Designing a nanobody against a SnoaL-like protein from Pelagibacterium

This site on a SnoaL-like domain-containing protein from Pelagibacterium posed a mixed chemical problem. Its N-terminal strand alternated lysines with uncharged residues, while the neighbouring helices set acidic groups among alanines and leucines. A binder had to accommodate both charges and repay the cost of stripping water from any polar group it buried.

The target sequence: MKTKITLSGECGNSPKNAFAEKVAVAVLTSDAEMLTQTLTGDCVVAFPDGREARGVEAALAAIAELGAAPEALTITHAITHGRVGAVNGTLVRAGKSVGFAFFLDFKNAKADSIAAIRLYRD

The starting nanobody (VHH): QVQLVESGGGLVQAGGSLRLSCAASGFKLSTSGTHWYRQAPGKEREWVAAILTSGDGTHYADSVKGRFTISRDNAKNTVYLQMNSLKPEDTAVYYCNVLIQVSRLEYYHYWGQGTQVTVSS

Predicted starting complex, target first:
Amino acid sequence: MKTKITLSGECGNSPKNAFAEKVAVAVLTSDAEMLTQTLTGDCVVAFPDGREARGVEAALAAIAELGAAPEALTITHAITHGRVGAVNGTLVRAGKSVGFAFFLDFKNAKADSIAAIRLYRD
Amino acid sequence: QVQLVESGGGLVQAGGSLRLSCAASGFKLSTSGTHWYRQAPGKEREWVAAILTSGDGTHYADSVKGRFTISRDNAKNTVYLQMNSLKPEDTAVYYCNVLIQVSRLEYYHYWGQGTQVTVSS
Repeated sequence: MKTKITLSGECGNSPKNAFAEKVAVAVLTSDAEMLTQTLTGDCVVAFPDGREARGVEAALAAIAELGAAPEALTITHAITHGRVGAVNGTLVRAGKSVGFAFFLDFKNAKADSIAAIRLYRD
Repeated sequence: QVQLVESGGGLVQAGGSLRLSCAASGFKLSTSGTHWYRQAPGKEREWVAAILTSGDGTHYADSVKGRFTISRDNAKNTVYLQMNSLKPEDTAVYYCNVLIQVSRLEYYHYWGQGTQVTVSS
């Protein structure tokens, strides 16, 4: 079984936008490799149901409990400005297509680590 | 062509042990993080454990910490899940999973067919 993940194609000249896009993919697919390399030790991840996870280990566990990877995942836009990033798209789960969005707080303006994530989903 | 094949499942009494294997072909497991997931009847698939490519560590769901150990044998291109002190709630189909970037814009999650673990009381 394969889950197809389609990136925006709009991040070619922006490493910050591409980084934001990869973080959103990592959250939605439970990519522990990417997440452990990019989340700060005191990171906060907020979920649509109101739960929050603080710290890398809590974030990994809570992200993994979002469920299995979707049948398909498409990123529409990934943008950044200063210490903030935003990514949106659609995912397919159990034959249903739903929209999602992330807001990301980078640790610093270089956008090489994530201090906070807030996920919104339809 | 990337393939993952799980094996080692079976029926075991509570308190027993099993070792699951995930053998890969078509790519090297040392180049991507590997996950184990499980799915019980009527439930959503849940994450169990992960092993990173860097050899920096392993991560476990709270429900299995201290009982399960994930490891990798690069020479055999195989990831293992050693499951000790098994409980009836560990009964599920167990799947291994990898995420592979196949082009600039495309990633694929690959899953095996799964192996059944049944823990009787």

All structures and binding effects described here came from computation rather than measurement. Residues are numbered sequentially along each chain, without an antibody numbering scheme. Every change was made in the binder, on the current lead, which at first was the starting design.

1. Benchmarked against the current lead, L99I+Y107N ranked lower for predicted binding. Binder Leu99 had rested on target Asp31, while Tyr107 paired backbones with target Ile5 and touched Ile5 and Leu7. The variant could not be placed reliably. Losing the aromatic ring may have hurt, but the two effects were inseparable.

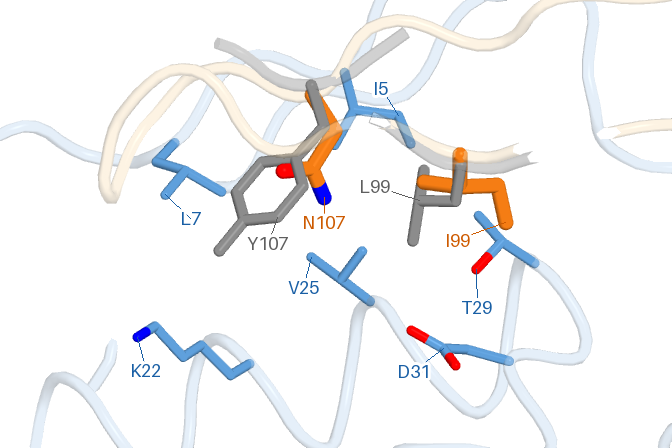
Y107N+L99I overlaid on the earlier pose near target Ile5, Leu7 and Asp31, with old side chains gray, new ones orange and target residues blue. The close-ups each come from a single predicted structure, whose polar contacts are dashed; the discussion ignores those that don't recur across predictions.

2. With G33R+T53H+Y108Q+Y110I, the current lead was expected to remain the better binder. Binder Thr53 had hydrogen-bonded to target Glu33, which Gly33 grazed, and both tyrosines lay by the target's N-terminus. No dependable pose emerged, so crowding around Glu33 was only one possible cause.

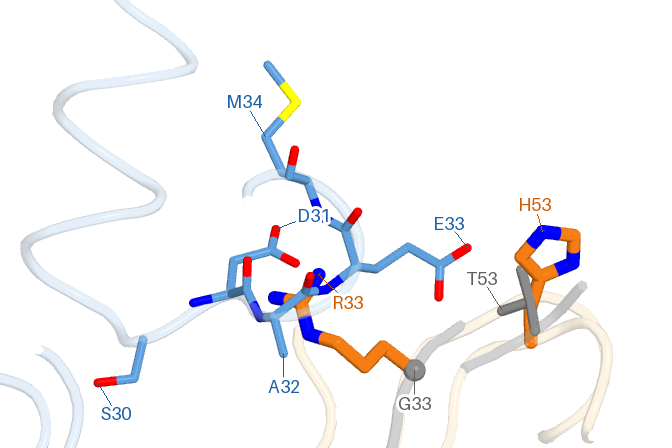
G33R+T53H overlaid on the earlier pose near target Asp31, Ala32 and Glu33.

3. For L52Q+R104Y+Y108F+Y110E, predicted affinity declined. Binder Leu52 had covered target Ala32 and Glu33, and Tyr108 had met target Lys2; the other two positions made only glancing contact. Polar glutamine may have suited the helix less well, although the binding geometry was uncertain.

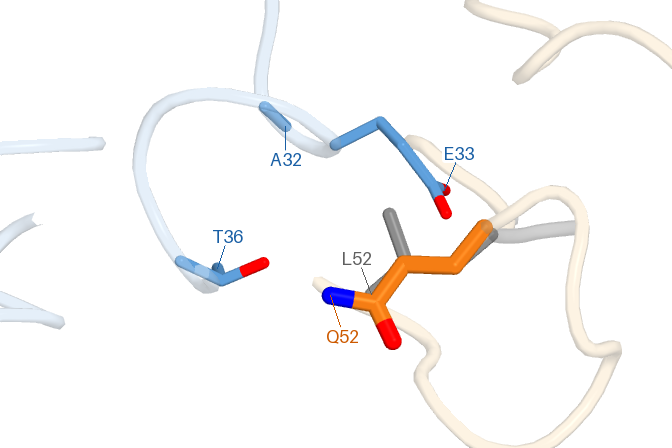
L52Q overlaid on the earlier pose near target Ala32, Glu33 and Thr36.

4. The T53K variant probably bound as strongly as the current lead, according to the prediction. Lysine kept the backbone hydrogen bond and packing with target Glu33 but lost threonine's side-chain bond, and formed no salt bridge. Elsewhere, binder Lys65 reached target Glu57. The change was not kept.

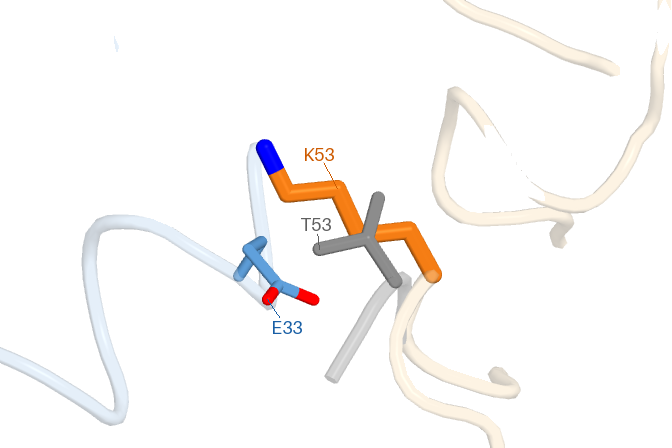
T53K beside target Glu33.

5. Against the current lead, Y108Q ranked higher for predicted binding and was carried forward. Tyrosine had touched target Lys2; glutamine also reached Met1. The pose shifted, so that binder Leu105 paired backbones with target Ile5 instead of Leu7, and binder Tyr107 with target Thr3 instead of Ile5. Binder His109 and Trp111 lost their packing against target Thr29 and Met1, respectively. The benefit may have come from this new strand register more than from glutamine itself.

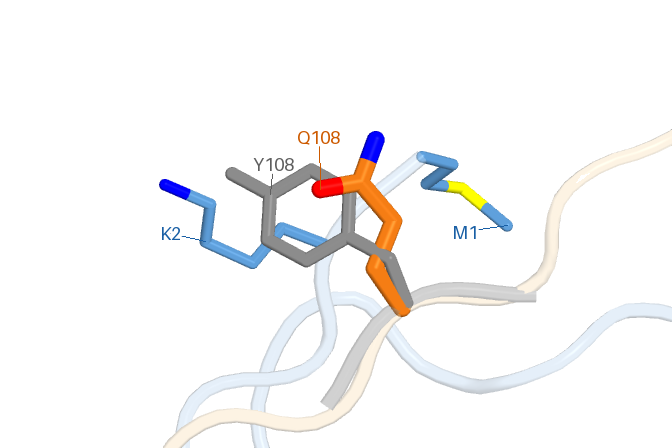
Y108Q near target Met1 and Lys2, with the starting binder overlaid on the variant's pose.

6. With E106T, the current lead was expected to be much the better binder. Binder Glu106 had lain against target Lys2 and Lys4, forming a salt bridge with Lys4. The variant had no trustworthy pose, plausibly because short, neutral threonine could not replace that charge pair.

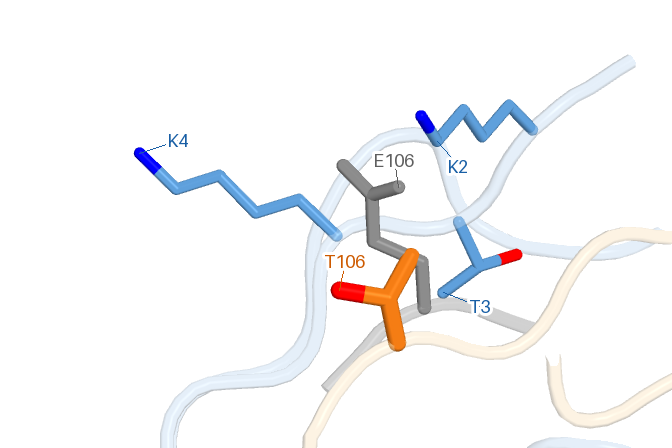
E106T beside target Lys2, Thr3 and Lys4.

7. For L105D, predicted affinity fell sharply. Binder Leu105 had paired backbones with target Ile5 and leaned on Leu7. The complex could not be modelled confidently, but a carboxylate against that leucine would likely shed water without gaining a partner.

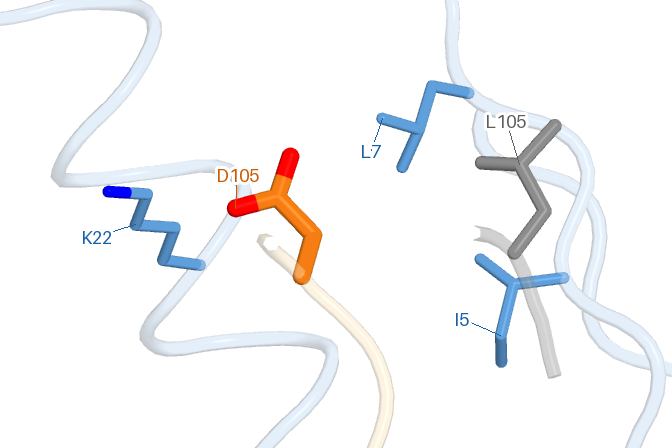
L105D overlaid on the earlier pose near target Ile5, Leu7 and Lys22.

8. The L52R+L105G variant was predicted to bind far less strongly. Binder Leu52 had contacted target Glu33 and Thr36, and Leu105 had held the target strand. No reliable pose was found, even with arginine available to Glu33. Glycine may have both removed packing and loosened the paired backbone.

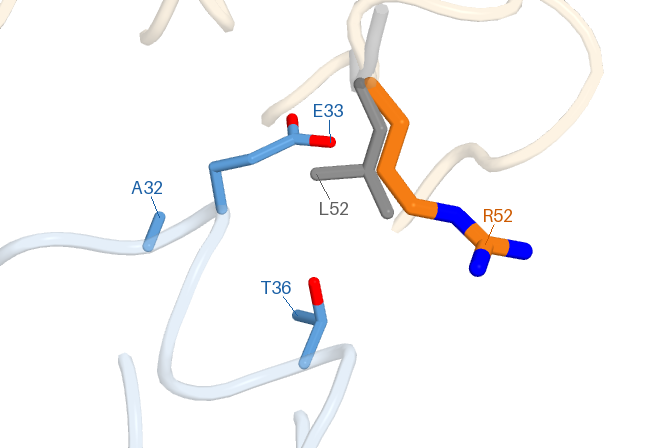
L52R overlaid on the earlier pose near target Ala32, Glu33 and Thr36.

9. Compared with the current lead, Y107F ranked far lower for predicted binding. Binder Tyr107 had paired backbones with target Thr3 and packed against Ile5. Removing just its hydroxyl left the pose uncertain, a result those contacts did not explain.

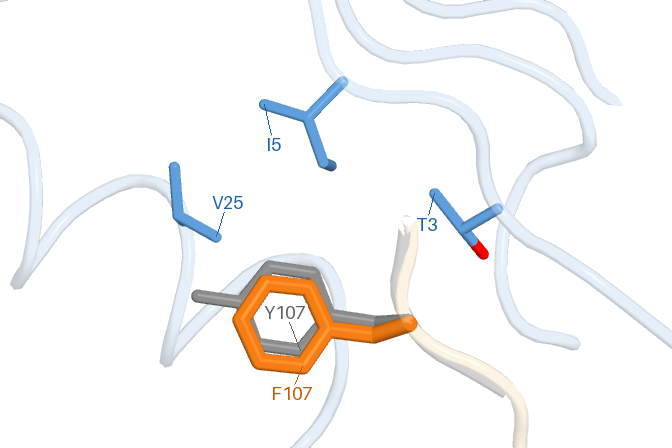
Y107F overlaid on the earlier pose near target Thr3, Ile5 and Val25.

10. With L52Y+H59K+L105F+Y107G, the current lead was expected to stay far ahead. Binder Leu52 and His59 had together covered target Glu33, Thr36, Glu57 and Leu60, while Leu105 and Tyr107 held the target strand. Both regions were altered at once, and without a credible pose no single change could be blamed.

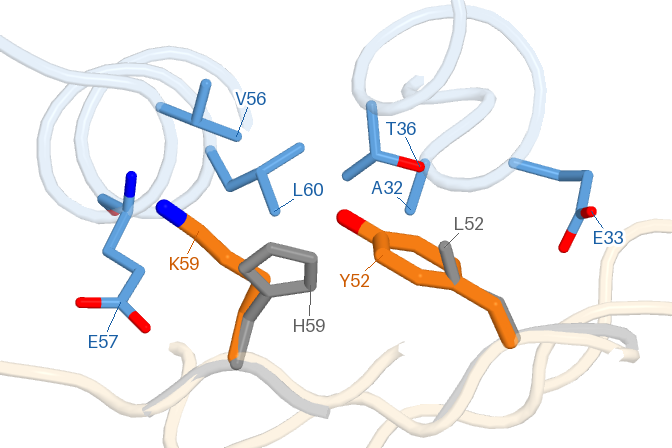
L52Y+H59K overlaid on the earlier pose near target Glu33, Thr36, Glu57 and Leu60.

11. For H35F+L99Q, computed affinity dropped steeply. Binder His35 had touched target Ala32, and Leu99 had lain against target Thr29 and Asp31. The variant's placement was unresolved; a bulkier ring or the loss of leucine's nonpolar surface could have been responsible.

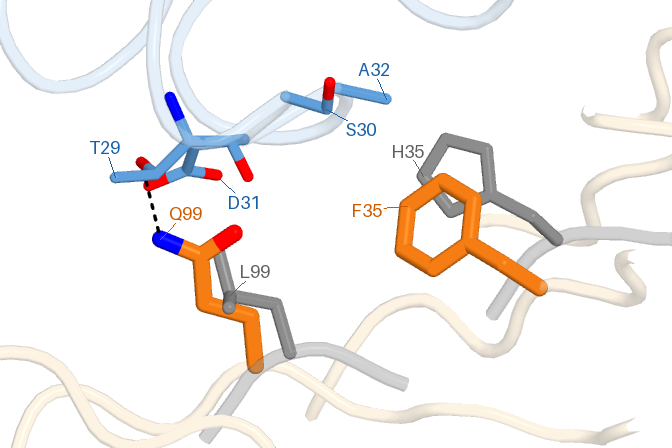
H35F+L99Q near target Thr29, Asp31 and Ala32.

12. The H35T+T53S variant was predicted to bind far more strongly and became the current lead. Binder Thr35 only brushed target Ala32, where histidine had packed. Binder Ser53 kept both backbone and side-chain hydrogen bonds to target Glu33 but gave up threonine's packing. Smaller residues may have eased the fit against the helix, though the contacts alone did not explain so large a gain.

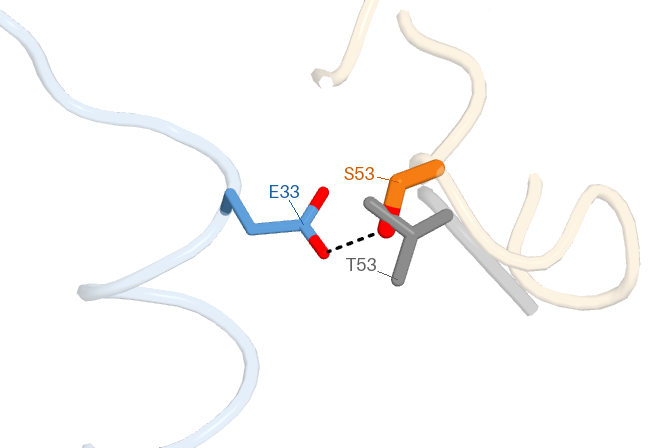
T53S beside target Glu33.

13. Benchmarked against the current lead, S54I+L99G+Y107F+H109N ranked far lower for predicted binding. Binder Ile54 scarcely reached target Glu33, and Gly99 lost contact with target Asp31. Binder Phe107 kept its backbone pairing but moved its packing from target Ile5 to Thr29 and Asp31. Binder Asn109 paired backbones with target Met1, replacing histidine's bond to the Thr29 backbone. The lost contacts apparently outweighed the new ones.

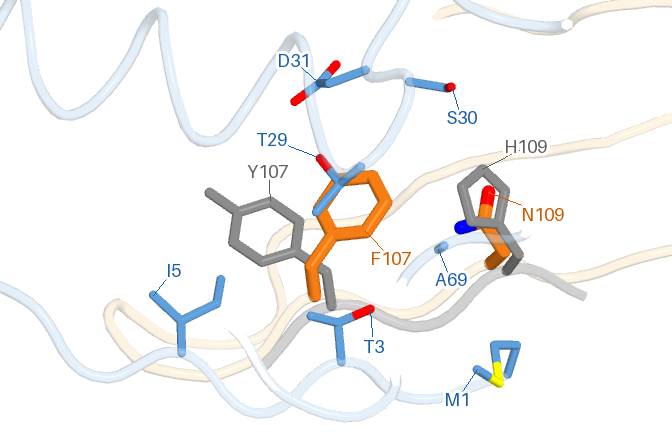
Y107F+H109N near target Met1, Thr3, Ile5, Thr29 and Asp31.

14. With G33T+Q101W+V102D+Q108Y, the current lead was expected to be outperformed, and all four changes were kept. Binder Thr33 packed against target Ala32 and hydrogen-bonded to Glu33. Binder Trp101 covered target Ile5 and Thr29, whereas glutamine had made no lasting contact, and Asp102 added a salt bridge to target Lys2. The restored Tyr108 touched target Met1 and Lys2 as glutamine had. The added packing and polar partners plausibly shared the credit.

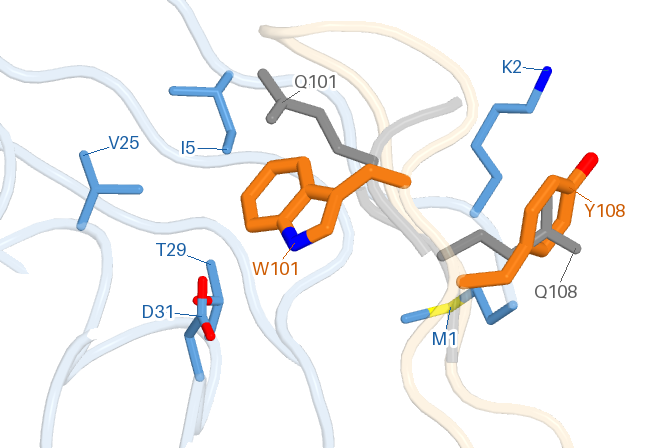
Q101W+Q108Y near target Met1, Lys2, Ile5 and Thr29.

15. The Y107F variant, made on this new background, was predicted to bind far less strongly. Phenylalanine kept tyrosine's contacts with target Thr3, Ile5 and Thr29 and added Ala69. However, binder Trp101 left target Thr29, and binder Trp47 lost its backbone bond to target Glu65. The hydroxyl may therefore have supported the interface indirectly.

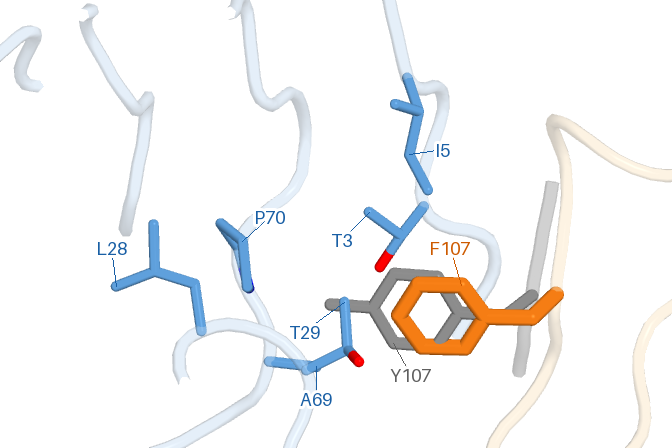
Y107F near target Thr3, Ile5, Thr29 and Ala69.

16. For S53R, predicted affinity was about unchanged, and serine stayed. Arginine kept the backbone bond to target Glu33 and replaced the side-chain hydrogen bond with packing and a salt bridge. Binder Thr33 lost its packing against target Ala32, which may have offset any benefit.

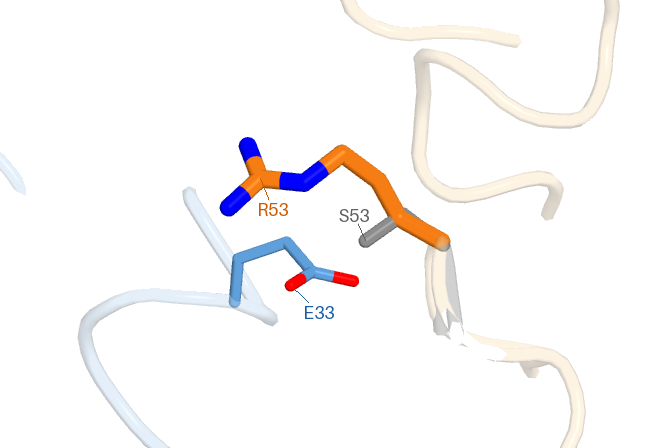
S53R beside target Glu33.

17. Against the current lead, L105I+Y107K ranked far lower for predicted binding. Both backbone pairings survived, and binder Lys107 gained a hydrogen bond to target Thr29 and a salt bridge with Asp31. Yet binder Ile105 no longer packed against target Ile5 and Leu7, and Asp102 lost its bridge to target Lys2. The new polar bonds seemed insufficient compensation.

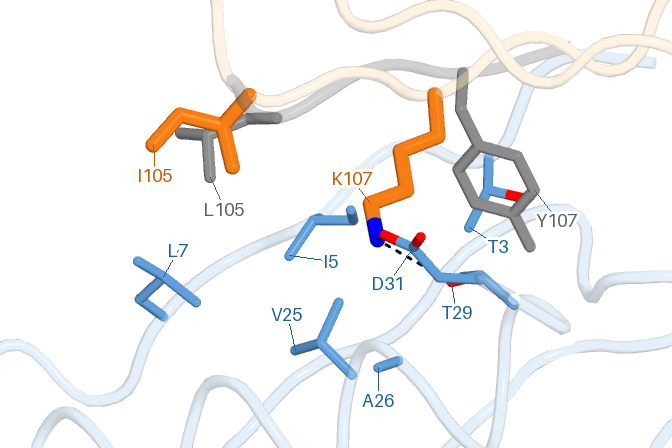
L105I+Y107K near target Ile5, Leu7, Thr29 and Asp31.

18. With E106D, the current lead was expected to remain by far the stronger binder. Aspartate kept the salt bridge to target Lys2 but no longer touched Lys4. Binder Thr33 and Leu52 also came off target Ala32, and Trp47 lost its bond to target Glu65. Since charge was conserved, glutamate's extra reach probably mattered.

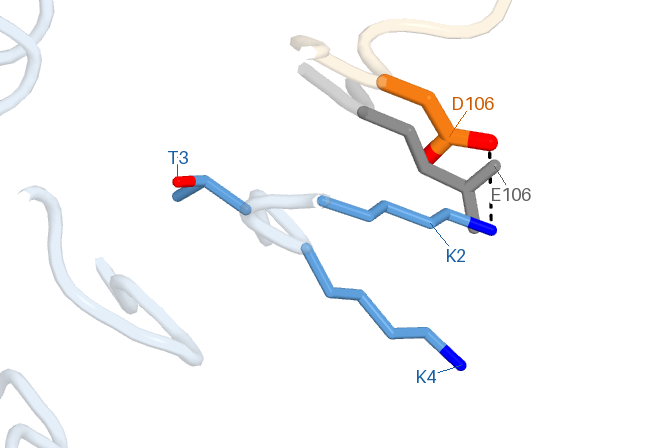
E106D beside target Lys2, Thr3 and Lys4.

The best design overall was variant 14, which differed from the start by G33T+H35T+T53S+Q101W+V102D, position 108 having returned to tyrosine. It was predicted to bind far better than the starting nanobody, with a confidently modelled interface.

Its sequence: QVQLVESGGGLVQAGGSLRLSCAASGFKLSTSTTTWYRQAPGKEREWVAAILSSGDGTHYADSVKGRFTISRDNAKNTVYLQMNSLKPEDTAVYYCNVLIWDSRLEYYHYWGQGTQVTVSS

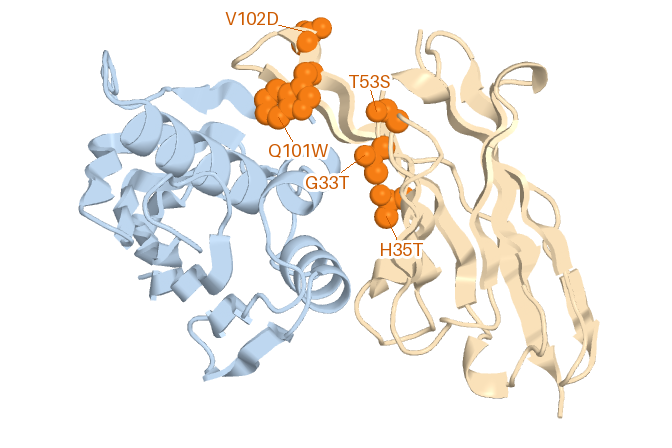
The final complex, with the target pale blue, the binder pale orange and side chains that differ from the start as orange spheres.

The predictions favored a CDR3 that paired its backbone with target Thr3 and Ile5 through binder positions 107 and 105. Along that strand, they favored Leu105, Tyr107 and Trp101 covering the patch formed by target Ile5, Leu7 and Thr29, with acidic Asp102 and Glu106 facing the target's lysines. On the helices, they favored small hydroxyl-bearing residues at binder positions 33, 35 and 53, with Thr33 and Ser53 bonding to target Glu33, although several of these were tested only in combination. Binder Leu52, His59, Leu99 and framework Trp47 supplied further packing.

Long basic residues at binder position 53 were tolerated without predicted gain. The clearest things to avoid were a negative charge at 105, a shorter side chain at 106 even when still acidic, and removal of the Tyr107 hydroxyl.